A nanobody against MJ0448 from Methanocaldococcus jannaschii

This site on the uncharacterized protein MJ0448 poses a problem of mixed chemistry. Its helices and loops place acidic and basic side chains among aromatic rings and exposed backbone, so a binder must cover the rings while replacing the water around the polar groups.

Target sequence: MIKILVDNTAYKKFFAQHGFSALIEINNKRILFDAGQNSITLRENLRLFNEKEGFDYIVLSHGHYDHCDGLKYVIENDLINGKVIAHKDAFLDKYAGNRYIGIDEEIKEYLLKKADLEIIEEPYKIDKDIIVSGYVPREYEYEMEEFQCIKDGKRVKDEVNDDMFLIAKGILITGCSHSGIINVVEYGKKLSEIKGVLGGFHLVGVSDNYLNRIVDYFKSQDFWIMPMHCTGFKALTKLSQLNNFVYGHVGKIIGI

Starting nanobody: QVQLVESGGGMVQPGGSLRLSCAASGFEFDDYRMNWVRRAPGKGPEWVSTISWSGGSTSYADSVEGRFTISRDNAKNTLYLQMNSLKPEDTALYYCARDETWYESGFDYWGQGTQVTVSS

Structure prediction before any mutation:
Amino acid sequence: MIKILVDNTAYKKFFAQHGFSALIEINNKRILFDAGQNSITLRENLRLFNEKEGFDYIVLSHGHYDHCDGLKYVIENDLINGKVIAHKDAFLDKYAGNRYIGIDEEIKEYLLKKADLEIIEEPYKIDKDIIVSGYVPREYEYEMEEFQCIKDGKRVKDEVNDDMFLIAKGILITGCSHSGIINVVEYGKKLSEIKGVLGGFHLVGVSDNYLNRIVDYFKSQDFWIMPMHCTGFKALTKLSQLNNFVYGHVGKIIGI
Amino acid sequence: QVQLVESGGGMVQPGGSLRLSCAASGFEFDDYRMNWVRRAPGKGPEWVSTISWSGGSTSYADSVEGRFTISRDNAKNTLYLQMNSLKPEDTALYYCARDETWYESGFDYWGQGTQVTVSS
């Protein structure tokens, strides 16, 4: 079962916030995929789902604050029962323009010094039905927002090499798809049969030509899509016209 | 009810210093990224600085980097801006703002502001 815990849109009693988080429960494992932007929203949406137990795995889709800083709640309440899975570049100091957008320093220090941290670059199996992608190859042209990071004391372009997705029983879960959503899906197909794709497709601010290419790509697929978070309103208006579109929000439960 | 109340503004000569405070209430202050934003006379809002919820990660606009220091005291629910080497172009109404959306340049709650005037 997959529960959407944090998204920019919420249904009824749930709280919306800019960010993403999903709870995956299969094979007696509880997996938190991202944690949203802050403690309050994650805590309250977990409470509304009656979710009180800790997590066997935490997967970070990438090192941006709106995916990671909700870990404050998880850490302060001792809810990490097992491993935290991330790419090493998730812990870089990250910027959009001058503005810091990386993980909060206290959370970063905890993850690096205290957590059972599993740094990956290659596909990582949690079990027979659950795969974390690792680094996503950039084989298809894509548009990406200009990000920066600090490497070896220098401000350089951030390719967001830490962008990762998770597949659970054929459902692909992505945070923001900073690798390009076609690259995400096509790499996912090499790792598993795909029945559905959910999360942030990062189509806010992209060119009309690129957006039309993305719409045409998904029109030809035989799996459902649930674009959320950073996908953007303009892109949602176009993608919502596809027969395989599913409306996503906090409070959504996906059977698997 | 969310409230943000700025203080510590005033008149100062070029090269002077001021320390702004923002008292926060009505929400869990230590869960939020916080910002300073300013409006110069006849201009729109300009982002000045951002601080992460713990205070461990900070960032600044180019125009103030090296001169201004953002900080927070989560035990007192207070945000600060230490402004050194002030210039006439720093003259503005200074607001503290709570951050909900980083890529839309939007803040969901603002204070009323405190005036900083830098003149000879």

All structures and binding effects here are a prediction model's presumably sensible estimates, and none has been measured. Numbering is sequential along each chain rather than following an antibody scheme.

1. The first variant changes D to Q at position 31, W to Y at 53 and S to I at 57. In CDR1, D31 pairs with target K72 and contacts target S39 and I40. In CDR2, W53 lies against target D69, K72, D104, E106 and I107, while S57 meets target Y100 and the E105 backbone. The predicted verdict is a large loss. No reliable binding arrangement emerges, perhaps because a charge pair and a broad ring disappear together. The starting design remains the running best.

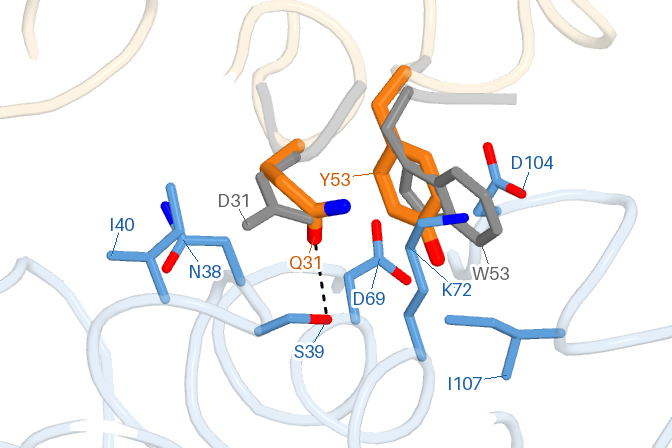
W to Y at 53 and D to Q at 31 near target I40, K72 and D104, with old side chains gray, new ones orange and target residues blue. Each close-up shows one of several predicted models, with close polar atoms joined by dashes; the discussion ignores those that don't recur across predictions.

2. Next come R to K at position 33, N to S at 35 and T to R at 50. Binder R33 rests on target Y65 and hydrogen-bonds to the target Y100 backbone; the other two graze target R99. As a result of these substitutions, predicted affinity falls sharply. The nanobody cannot be placed with confidence. Lysine may not reproduce arginine's flat hydrogen-bonding group, and the charge added at 50 may repel target R99.

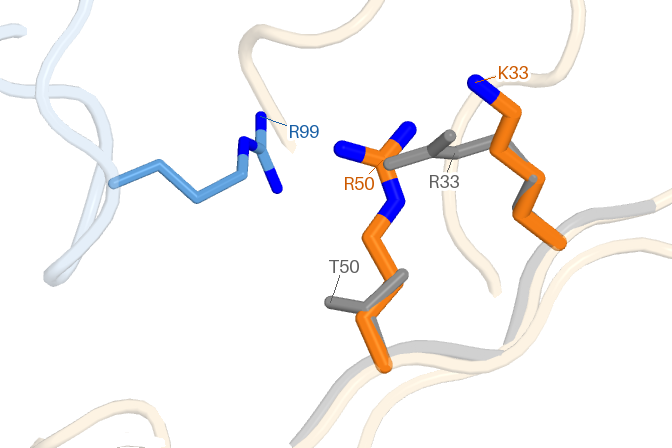
R to K at 33 and T to R at 50 with target R99, the old binder superposed on the new pose.

3. This variant combines N to S at position 35, T to V at 50 and F to Y at 107, all at the fringe of target R99. So edited, the binder is expected to bind much more strongly, and it becomes the running best. The new side chains make little contact themselves, but binder S59 and E100 gain hydrogen bonds to the target backbone at N98 and H18, respectively. The benefit may be indirect, through better seating of the loops, and no single substitution can claim it.

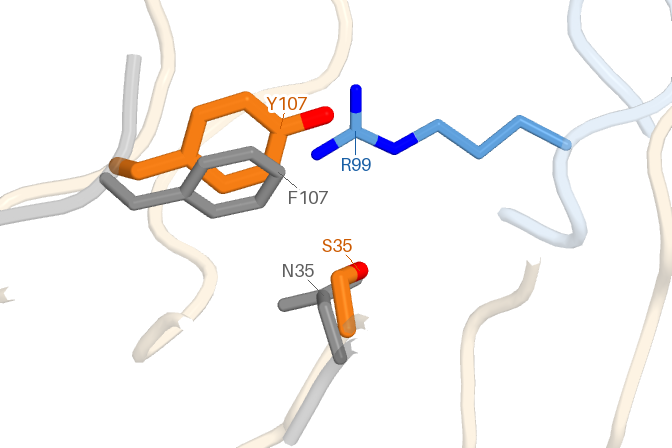
F to Y at 107 and N to S at 35 with target R99.

4. Here D becomes W at position 30 and S becomes H at 52. Binder D30 forms a salt bridge with target K72, and S52 hydrogen-bonds to target D104. In the prediction, this pair underperforms the running best. The tryptophan only brushes target K72, while the histidine turns to target Y65 and Y100. Binder R33 and S54 each lose a hydrogen bond, suggesting that extra bulk disturbs a closely fitted polar network.

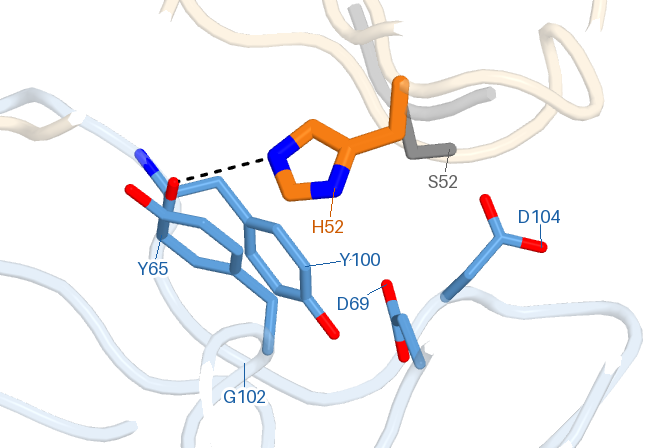
S to H at 52 among target Y65, Y100 and D104.

5. In CDR3, D becomes E at position 99 and W becomes L at 102. Binder D99 pairs with target R99; W102 contacts target Y65, D66, A96, R99, I101 and F147 and hydrogen-bonds to target E145. If you make these substitutions, computed binding stays about level, and they are not kept. Glutamate preserves the salt bridge, leucine sits instead by target N8 and A16, and binder T101 gains a backbone hydrogen bond with target H18. This rearrangement may offset the lost tryptophan contacts.

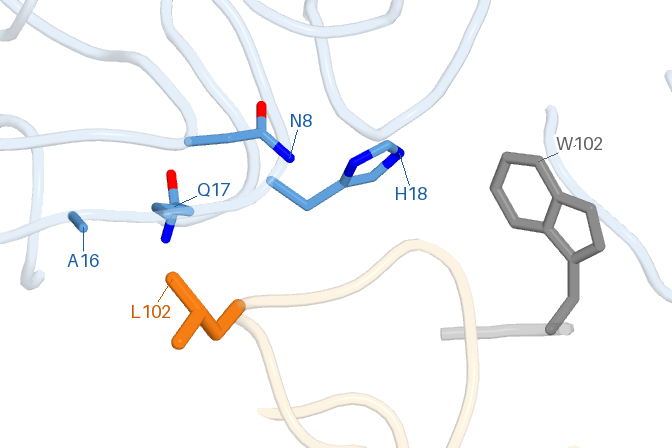
W to L at 102 with target N8, A16 and H18, the old binder superposed on the new pose.

6. The next set is T to F at position 58, Y to H at 103 and Y to F at 107. Binder Y103 lies against target H18 and V204, while T58 and Y107 skim target Y100 and R99, respectively. With these substitutions, modelled association seems to deteriorate greatly. There is no dependable complex to inspect, so the cause remains unresolved.

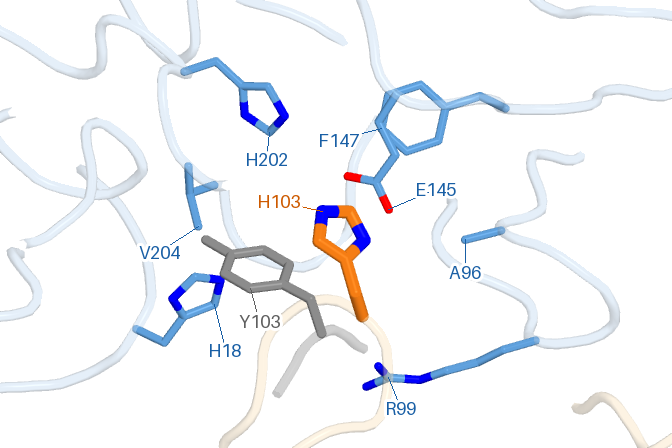
Y to H at 103 with target H18, E145 and V204.

7. Now T to H at position 58 accompanies Y to F at 107, again altering the light contacts with target Y100 and R99. The computed verdict is a gain, giving a new running best. Binder H58 remains peripheral, but the restored F107 settles against target R99. Removing the hydroxyl may let the ring fit the arginine better, although the histidine could also contribute.

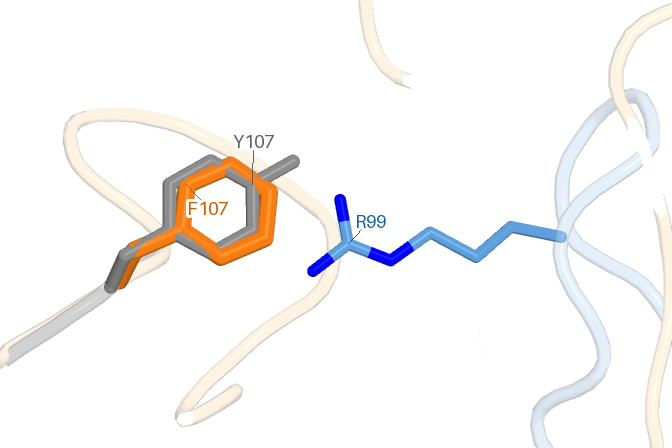
Y to F at 107 beside target R99.

8. Three CDR1 neighbours change: D to E at position 30, D to S at 31 and R to M at 33. Both aspartates pair with target K72, D31 also bonds to the target backbone at S39 and I40, and R33 spans target Y65 and Y100. Predicted affinity decreases steeply as a result. The binder's placement becomes uncertain, plausibly because serine and methionine cannot maintain those polar attachments.

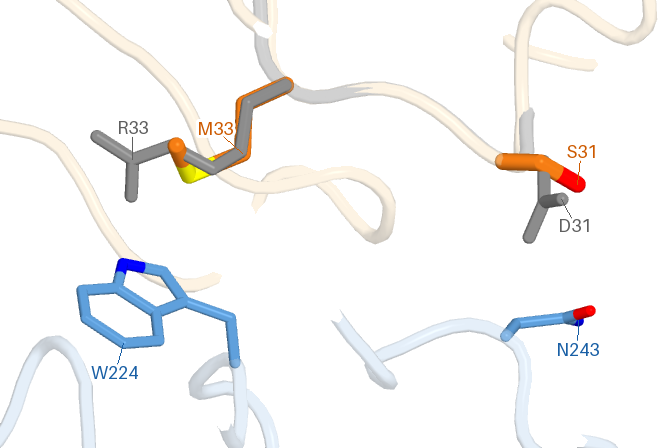
D to S at 31 and R to M at 33 with target W224 and N243, the old binder superposed on the new pose.

9. This variant takes E to Y at position 28, S to R at 52, W to R at 53 and G to E at 56. Binder E28 contacts target I40 and R43, S52 and W53 engage the patch around target D104, and G56 grazes target E105. Edited this way, the nanobody is expected to bind far less strongly. No convincing complex forms. Although the patch is acidic, two long arginines may fit it poorly compared with a small hydroxyl and a flat ring.

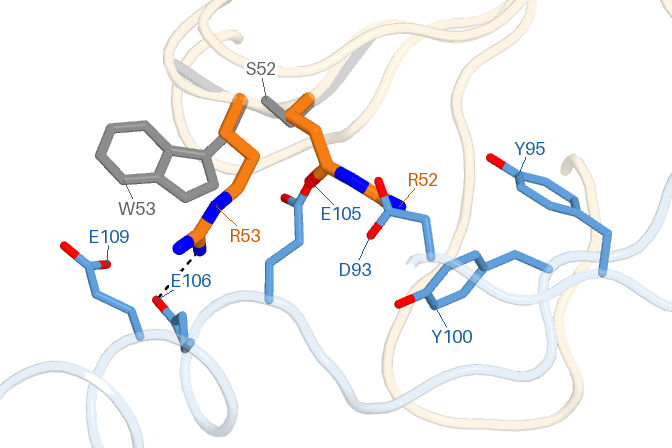
W to R at 53 and S to R at 52 with target Y100, E105 and E106, the old binder superposed on the new pose.

10. The substitutions are H to W at position 58, R to K at 98 and Y to H at 103. Binder H58 brushes target Y100, Y103 rests on target V204, and R98 has no consistent target partner. The set is predicted to fall far short of the running best. With no trustworthy arrangement, contacts cannot explain the loss, though binder R98 might support the base of CDR3.

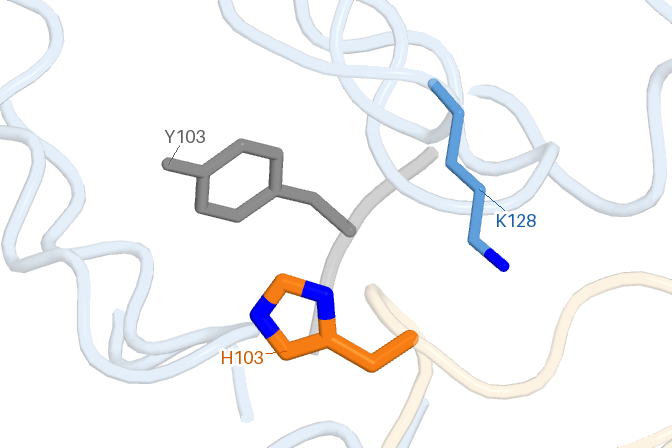
Y to H at 103 with target K128, the old binder superposed on the new pose.

11. Here Y becomes H at positions 32 and 103, H becomes Y at 58, and S becomes Y at 105. Binder Y32 skims target Q17, N38 and I40, H58 skims target Y100, Y103 meets target V204, and S105 has no steady partner. Make these substitutions and predicted binding goes up slightly, so all are carried forward. Binder H103 now hydrogen-bonds to target E145, while the other three make little or no contact. That bond may help offset the salt bridges that binder D30 and D31 lose with target K72. Histidine at 103 also appears in variants 6 and 10, so its companions evidently matter.

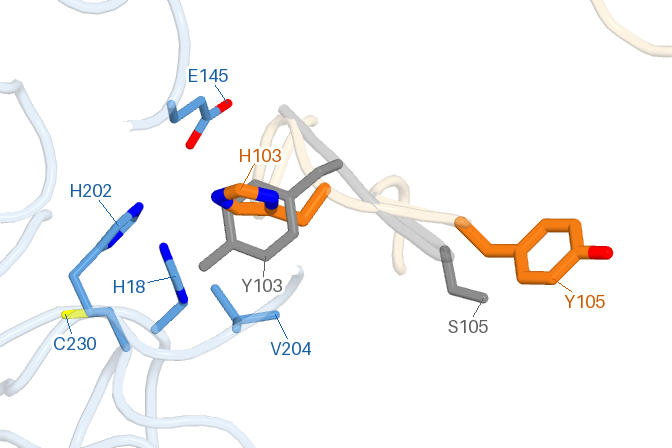
Y to H at 103 and S to Y at 105 with target H18, E145 and V204.

12. Next, D becomes M at position 31 and R becomes Q at 33. Binder D31 hydrogen-bonds to the target backbone at S39 and I40, and R33 does so at Y100. With this pair, computed association seems to weaken severely. The binder finds no well-defined position. Methionine cannot replace the carboxylate's hydrogen bonds, and glutamine may lack arginine's reach.

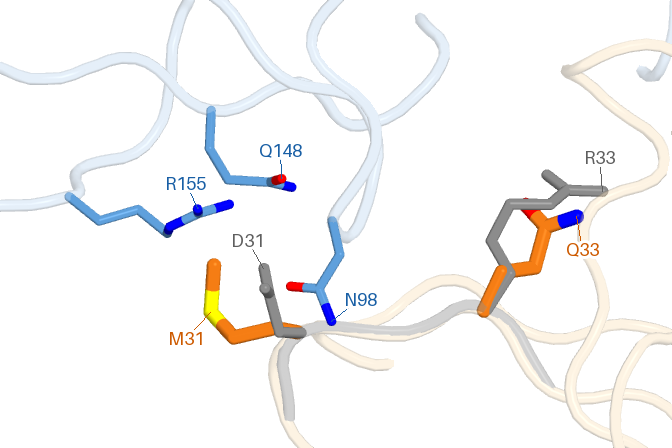
D to M at 31 and R to Q at 33 with target N98, Q148 and R155, the old binder superposed on the new pose.

13. A single substitution, R to A at position 33, trims a side chain that contacts target Y65 and Y100 but sits near the like charge of target R99. The predicted verdict is a large loss, with no reliable complex. This isolates the arginine: its packing and backbone hydrogen bond apparently outweigh any repulsion, and its removal could account for variants 2, 8 and 12 as well.

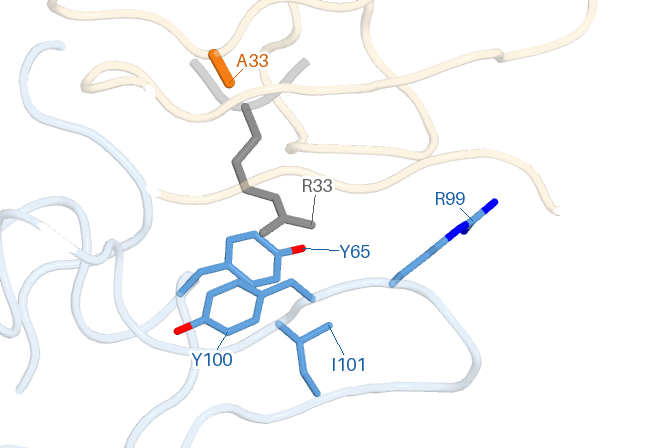
R to A at 33 among target Y65, R99 and Y100.

14. This variant changes E to Y at position 28 and Y to S at 105. Binder E28 pairs with target R43, while Y105 makes no lasting contact. Predicted affinity roughly holds as a result, and the running best is unchanged. Binder Y28 leans on target I40, and binder D31 regains its salt bridge with target K72, which may compensate for the lost charge pair.

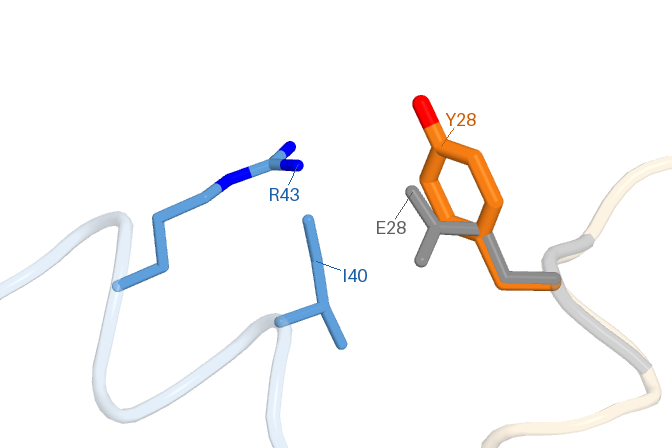
E to Y at 28 beside target I40 and R43.

The best design overall is variant 11, which has a confidently modelled interface and is predicted to bind far better than the start. It carries S35 and V50 from variant 3, together with H32, Y58, H103 and Y105; position 107 is back to its original F.

Final sequence: QVQLVESGGGMVQPGGSLRLSCAASGFEFDDHRMSWVRRAPGKGPEWVSVISWSGGSYSYADSVEGRFTISRDNAKNTLYLQMNSLKPEDTALYYCARDETWHEYGFDYWGQGTQVTVSS

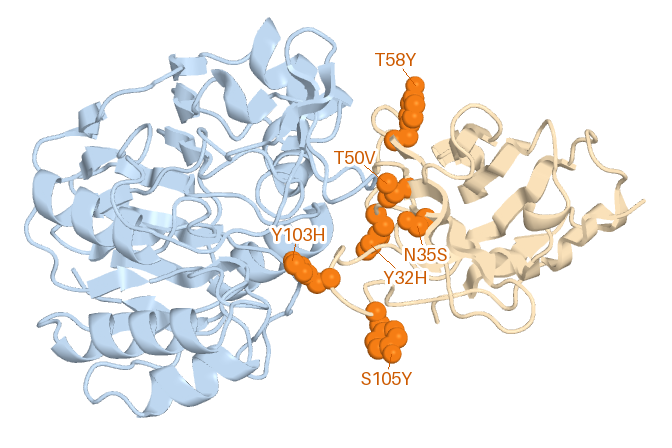
The whole final complex, target pale blue and binder pale orange, with side chains that differ from the start as orange spheres.

The predictions favor keeping arginine at binder position 33, against target Y65 and the Y100 backbone. Less directly, since these positions change only in combination, they favor aspartate at 31 for the target backbone at S39 and I40, and a small serine at 52 with tryptophan at 53 around target D104. Binder serines 54, 57 and 59 extend that hydrogen-bond network. In CDR3, the favored design meets target R99 with an acid at 99 and phenylalanine at 107, and target E145 with tryptophan at 102 and histidine at 103, although leucine at 102 is tolerated alongside glutamate at 99.

The predicted gains come mostly from sets of lightly contacting positions, such as 35, 50, 58 and 107, and position 28 appears to accept either an acid or a ring. The predictions argue against shortening binder R33, removing the carboxylate at 31, crowding position 52, or adding arginines to CDR2 merely because the target has acids nearby.